Student: The target is an acyl-CoA thioester hydrolase from Saliniramus: MNMFGMDDWQALIADERVLVTRDILRYNDMDDNGHLNNSVFTVLCESGRVDYFRKRVTPHLPGNTFFVIARIAIDFKAEAFYPGEALTATWLEHLGRSSLRVRQKIMSADKLVAEAEGVCVVMDQTTRKPFPIPDATRAALEPLLREG

The starting design is a 73-residue minibinder: GRELIPVEQYLEAMFKEGYENKEEFLEAKEEIKADYLEFIEEELEMGYMNEEEAQQMLDAFEAYVEKKLAKFN

Here is the predicted structure of the unmutated complex.
Amino acid sequence: MNMFGMDDWQALIADERVLVTRDILRYNDMDDNGHLNNSVFTVLCESGRVDYFRKRVTPHLPGNTFFVIARIAIDFKAEAFYPGEALTATWLEHLGRSSLRVRQKIMSADKLVAEAEGVCVVMDQTTRKPFPIPDATRAALEPLLREG
Amino acid sequence: GRELIPVEQYLEAMFKEGYENKEEFLEAKEEIKADYLEFIEEELEMGYMNEEEAQQMLDAFEAYVEKKLAKFN
Repeated sequence: MNMFGMDDWQALIADERVLVTRDILRYNDMDDNGHLNNSVFTVLCESGRVDYFRKRVTPHLPGNTFFVIARIAIDFKAEAFYPGEALTATWLEHLGRSSLRVRQKIMSADKLVAEAEGVCVVMDQTTRKPFPIPDATRAALEPLLREG
Repeated sequence: GRELIPVEQYLEAMFKEGYENKEEFLEAKEEIKADYLEFIEEELEMGYMNEEEAQQMLDAFEAYVEKKLAKFN
């Protein structure tokens, strides 16, 4: 059983390699049972990934590239409720040839509510093919890699 | 529980907005499928994806192709 608590969260977000993104939960995010719709977790994960990439990744990539999410797996851990906020921790776990493996944990009301594993692919805007991560980009991103 | 969320964004990035005819689309589809399968195989080798998740991604590819083919009729 995964017992992720506030001490684990504090240790996680103290790591400089981890970015925390804050989102306000809205009334319309709730389902008929008063719980956060599962589809909203996908939006929260995206918010965290976009925030992370804009701040830590995109400055190191050529302007003729963009990234897309190619895979995301979400593990729903607990329910979340309006009113409140979601705090999404995002970090890089692995760099492939053209891909970046991203991990995320979402906290709300001091509980782990979701975990995610995502893979983003860098794309060439012109050819629409995966764009190999340049050596300079890789060197800039490697210090951000964190296991677990 | 754990869910693999189908993500059409990757497919939409690889395919053009429009193709002149069905034959052009089918040729592009074969090339794109090869790249897509290579991605899936890499994820399987690294242990980041299991066989059920891989099948879900393959099903998503075929569903996307079927949707795009409808535009030629």

Where do they meet?

Tutor: The binder's first strand pairs with target Ile72 to Phe76. Its helices cover a hydrophobic patch including target Val68, Ala70 and Val121, near the positive Arg71, Arg101 and Lys129. All structures and binding outcomes here are predictions from modeled interfaces, not measurements. Each variant mutates the binder and is compared with the parent, the best design so far.

Student: Take Glu3 to Asn with Met14 to Ile. Glu3 pairs with target Ile74 and touches Phe76; Met14 grazes target Met123 and Arg128.

Tutor: Computed binding goes down. Asn3 adds a hydrogen bond to target Ile74, but binder Phe39 and Met49 lose contact with target Arg71, which may outweigh it.

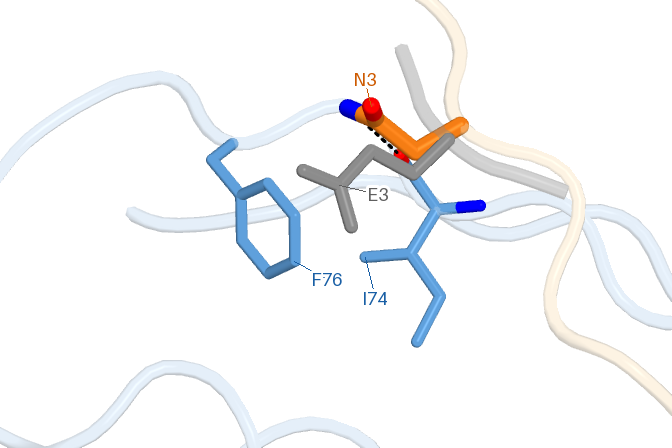
Glu3 to Asn near target Ile74 and Phe76, with the old side chain gray, the new orange and the target blue. Here and below, any dashes link polar atoms that lie close in one sampled model; the text goes by what most predictions agree on, which may be fewer bonds.

Student: Tyr48 to Phe? Tyr48 rests against target Arg101, and its backbone bonds to target Arg71.

Tutor: This is predicted to improve binding, so it becomes the parent. Phe48 keeps those contacts and adds target His94. Without the hydroxyl, the ring probably settles more easily there.

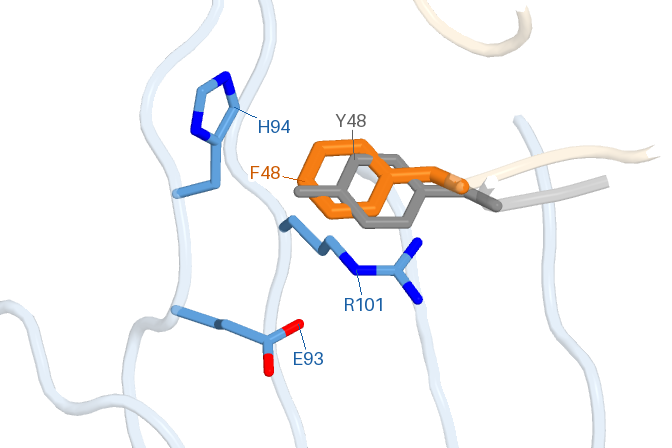
Tyr48 to Phe, with target Glu93, His94 and Arg101.

Student: Ala13 to Ser with Glu38 to Leu? Ala13 touches target Phe66, Val68 and Arg128; Glu38 brushes target Arg97.

Tutor: The pair is predicted to impair binding. Ser13 loses target Val68, and Leu38 finds no lasting partner. A hydroxyl may suit that hydrophobic spot poorly.

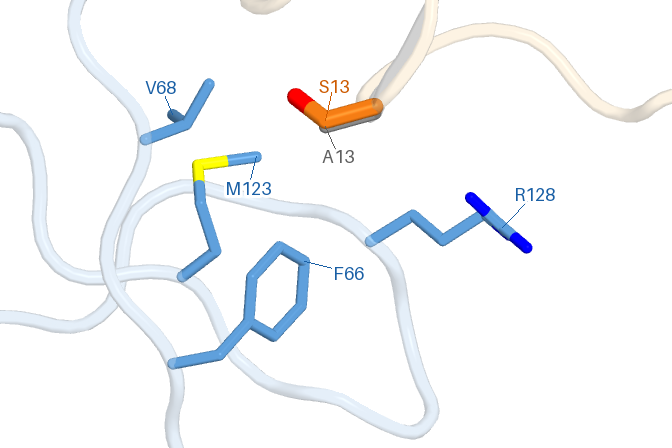
Ala13 to Ser, with target Phe66, Val68 and Arg128.

Student: Ile5 to Leu, Tyr10 to Met, Glu38 to Trp and Met57 to Trp? Ile5 pairs with target Ile72, Tyr10 covers the patch and Met123, and the others skim the target.

Tutor: Computed binding goes down sharply. Trp57 gains target Ala70, but Met10 loses it and Leu5 disengages. Disrupted strand pairing is one plausible cause.

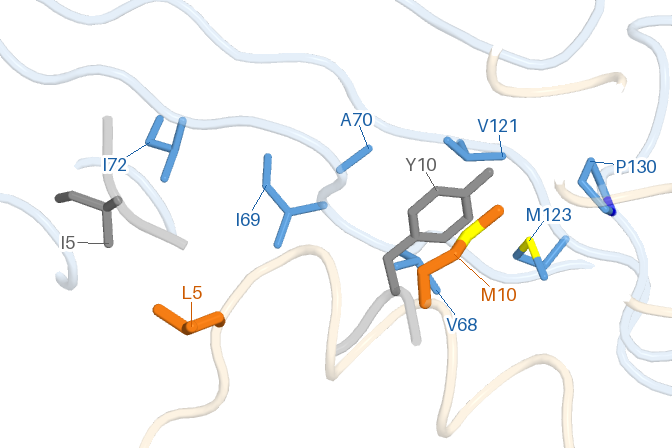
Tyr10 to Met and Ile5 to Leu, with target Val68, Ala70, Ile72 and Val121.

Student: Leu4 to Trp with Met49 to Glu? Both old residues lean on target Arg71.

Tutor: They are predicted to impair binding greatly. Trp4 keeps its contact and Glu49 forms a salt bridge to target Arg71, while binder Glu43 loses its own. The new bridge may merely displace the old.

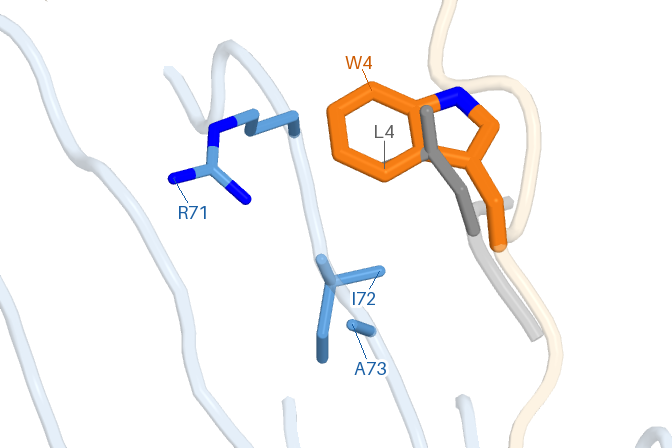
Leu4 to Trp, with target Arg71, Ile72 and Ala73.

Student: Met14 to Ile again, with Glu43 to Lys? Met14 is peripheral; Glu43 bridges to target Arg71 and touches Val119.

Tutor: Computed binding goes far down, and the complex cannot be placed reliably. Lysine facing an arginine probably turns attraction into repulsion.

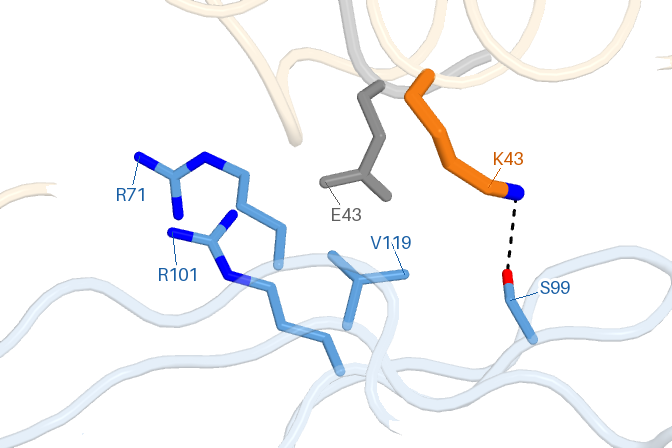
Glu43 to Lys, with target Arg71, Arg101 and Val119.

Student: Gln9 to Glu with Tyr10 to Phe? Gln9 touches target Ile69, and Tyr10 lies across the patch.

Tutor: Computed binding goes up markedly, and both are carried forward. Phe10 also reaches target Pro130. Glu9 adds target Val68 and bonds to Ile69's backbone, despite the like charge of target Glu46 nearby. A fully nonpolar ring plausibly suits the patch, though either mutation could be responsible.

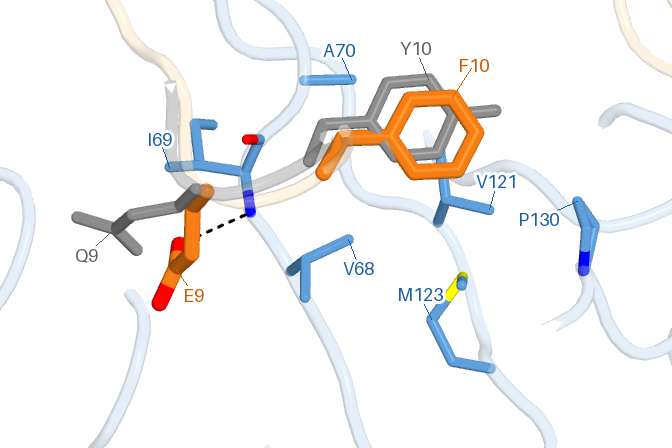
Tyr10 to Phe and Gln9 to Glu, with target Val68, Ile69, Val121 and Pro130.

Student: Phe10 to Leu with Phe48 back to Tyr? Phe10 spans the patch; Phe48 now lies along target His94 to Gly96 and Ser99 to Arg101.

Tutor: These are predicted to impair binding severely. Leu10 loses target Val121 and Pro130. Tyr48 hydrogen-bonds to target His94 but covers less surface. Reduced nonpolar contact at both positions may explain it.

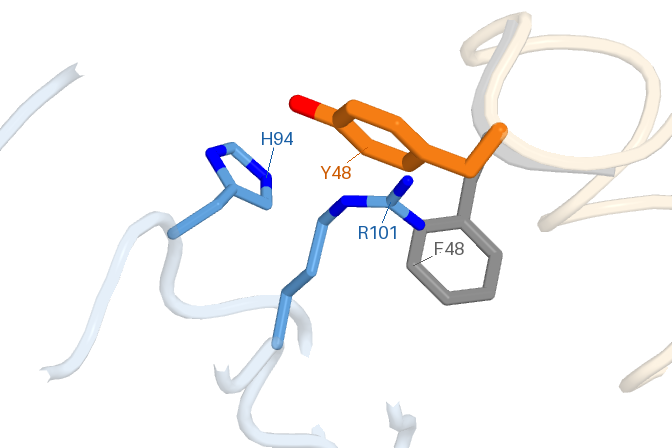
Phe48 to Tyr, with target His94 and Arg101, the old binder laid onto the new pose.

Student: Glu3 to Ile, Val7 to Ser, Glu12 to Asn and Met46 to Asn? On the target, Glu3 meets Ile74 and Phe76, Val7 meets Ile69 and Ala70, Glu12 grazes Arg128, and Met46 touches Gly96 and Arg97.

Tutor: Together they are predicted to improve binding, giving a new parent. Ser7 hydrogen-bonds to the backbones of target Ile69 and Ala70, Ile3 preserves the pairing, and both asparagines stay marginal. Extended strand pairing may help, but no mutation is isolated.

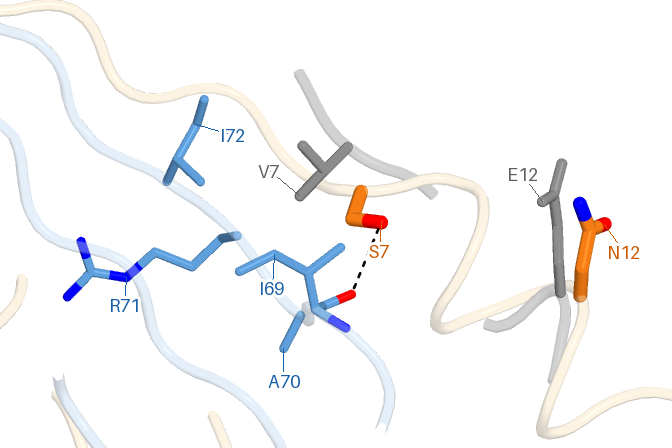
Val7 to Ser and Glu12 to Asn, with target Ile69, Ala70 and Arg71.

Student: Ile5 to Leu, Phe10 to Asn, Phe15 to Val and Asn46 to Arg? Ile5 pairs with target Ile72, Phe10 covers the patch, Phe15's backbone bonds to target Arg128, and Asn46 skims target His94.

Tutor: Computed binding goes down steeply, leaving no trustworthy arrangement. A small polar residue replacing the ring on the patch is a likely contributor.

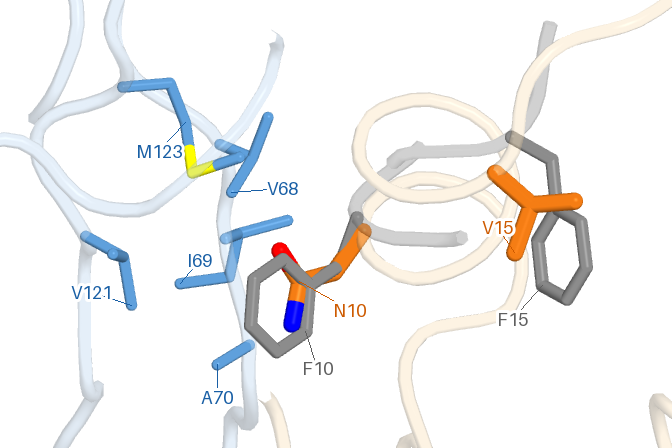
Phe10 to Asn and Phe15 to Val, with target Val68, Ala70 and Val121.

Student: Met49 to Ser alone? Met49 only brushes target Arg71.

Tutor: It is predicted to impair binding. Ser49 makes no stable target contact, but so small a loss hardly explains the result.

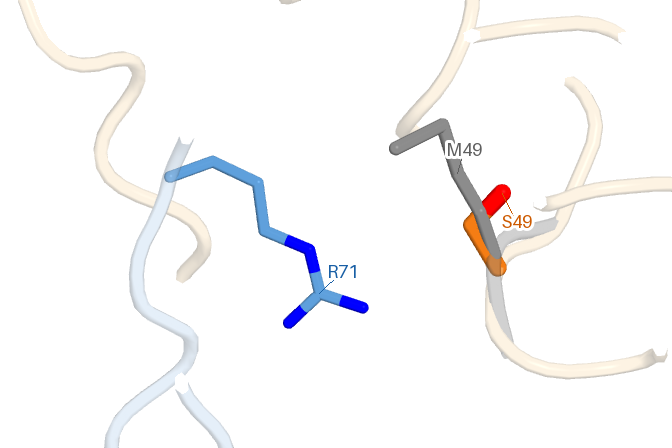
Met49 to Ser, with target Arg71.

Student: Arg2 to Tyr, Phe10 to Lys, Ala13 to Ser and Phe39 to Leu? Arg2 bridges to target Glu117, and the others share the patch.

Tutor: Computed binding goes down heavily, with no dependable binding geometry. Putting a charge on hydrophobic surface while removing both rings is probably costly.

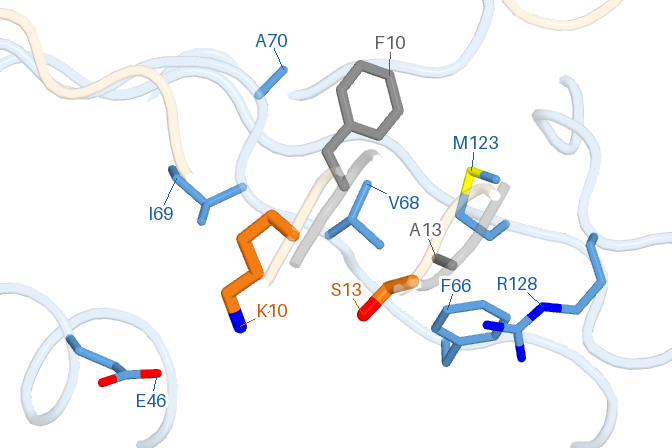
Phe10 to Lys and Ala13 to Ser, with target Phe66, Val68 and Ala70.

Student: Glu42 to Ala? Glu42 hydrogen-bonds to the backbone of target Arg97.

Tutor: Here computed binding goes down. Ala42 still touches that arginine, but a methyl group cannot make the bond, which likely accounts for the drop.

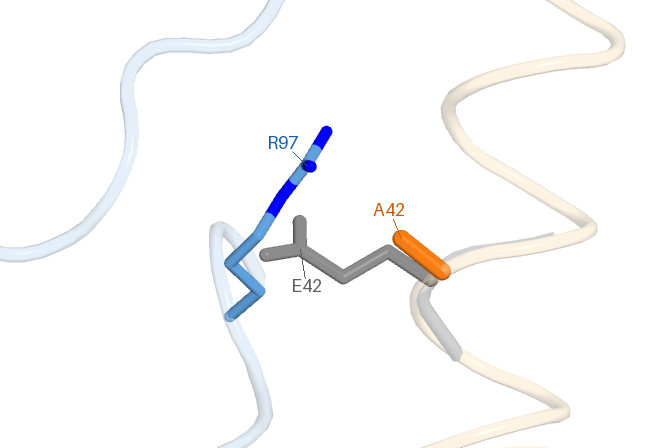
Glu42 to Ala, with target Arg97, the old binder laid onto the new pose.

Student: Ile3 to Ala, Glu9 to Trp, Phe15 to Tyr and Met49 to Lys? In order, the old residues meet target Ile74 and Phe76, Ile69, Arg128 and, faintly, Arg71.

Tutor: The set is predicted to impair binding strongly. Ala3 and Trp9 keep their partners, but Tyr15 loses the bond to target Arg128. Lys49 lies against target Arg101, perhaps unfavorably, since both are positive.

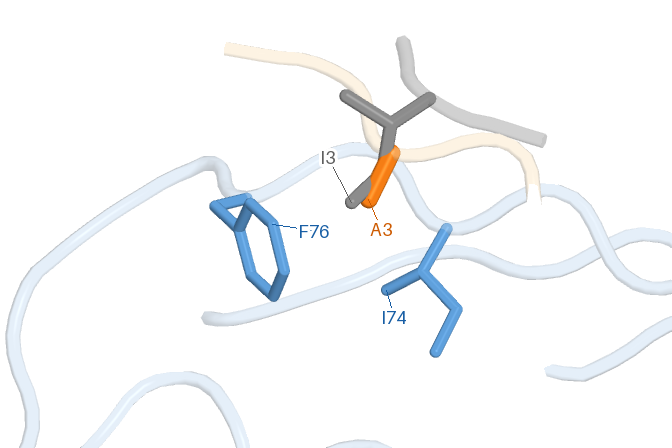
Ile3 to Ala, with target Ile74 and Phe76.

Student: Glu9 to Asp, Ala13 to Ser, Phe39 to Leu and Glu43 to Asp? Glu9 touches target Ile69, Ala13 and Phe39 sit on the patch, and Glu43 meets target Arg71 and Val119.

Tutor: Computed binding goes down. Asp43 keeps the salt bridge, but Asp9 loses target Ile69, Ser13 loses target Val68, and Leu39 retains only target Val121. The smaller side chains probably reach too little surface.

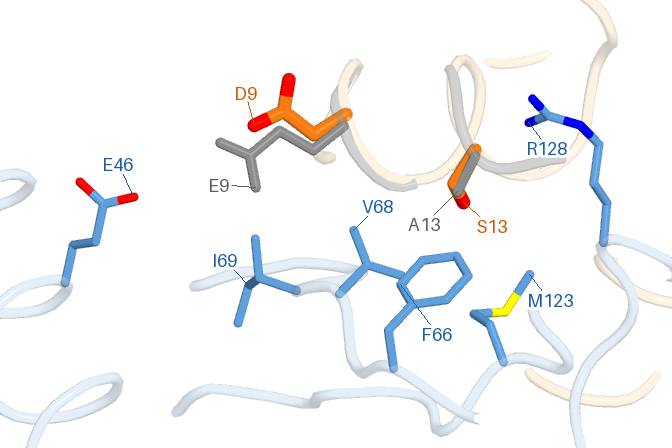
Ala13 to Ser and Glu9 to Asp, with target Phe66, Val68 and Ile69.

Student: Phe48 to Arg? The ring lies against target His94 and Arg101.

Tutor: This is predicted to impair binding badly. Arg48 loses target His94 and sits beside target Arg101, where like charges probably repel.

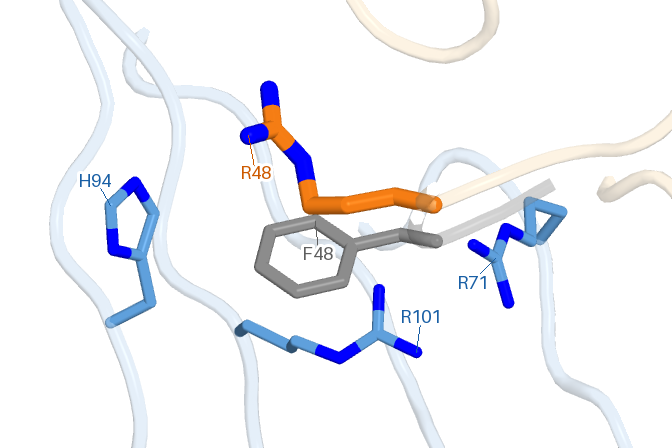
Phe48 to Arg, with target Arg71, His94 and Arg101.

Student: Which design is best overall?

Tutor: The one carrying Ile3, Ser7, Glu9, Phe10, Asn12, Asn46 and Phe48, with a confidently modeled interface and computed binding far above the start: GRILIPSEEFLNAMFKEGYENKEEFLEAKEEIKADYLEFIEEELENGFMNEEEAQQMLDAFEAYVEKKLAKFN

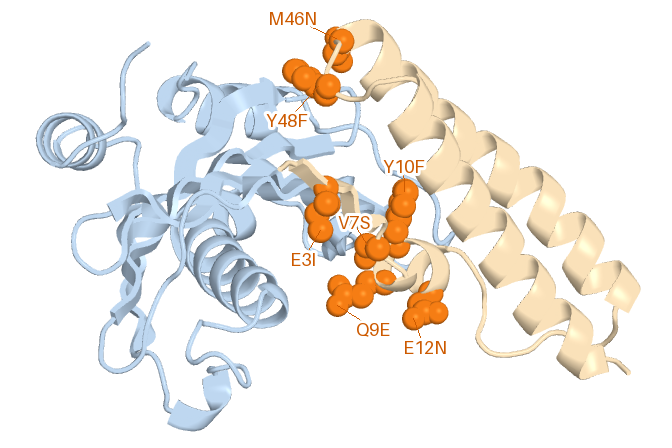
The final complex, target pale blue and binder pale orange, with side chains that differ from the start as orange spheres.

Student: So what does this target want?

Tutor: The predictions favor a strand paired with the target's edge through binder Ile3, Ile5 and Ser7, and nonpolar cover for the patch from Phe10, Ala13 and Phe39. They favor binder Phe48 against target His94 and Arg101, with acidic Glu42 and Glu43 facing target Arg97 and Arg71. They disfavor positive charge near those arginines, polar or smaller residues on the patch, and trimming Met49. The evidence is clearest at binder positions 42, 48 and 49, where mutations stand alone; the other preferences are inferred from combinations.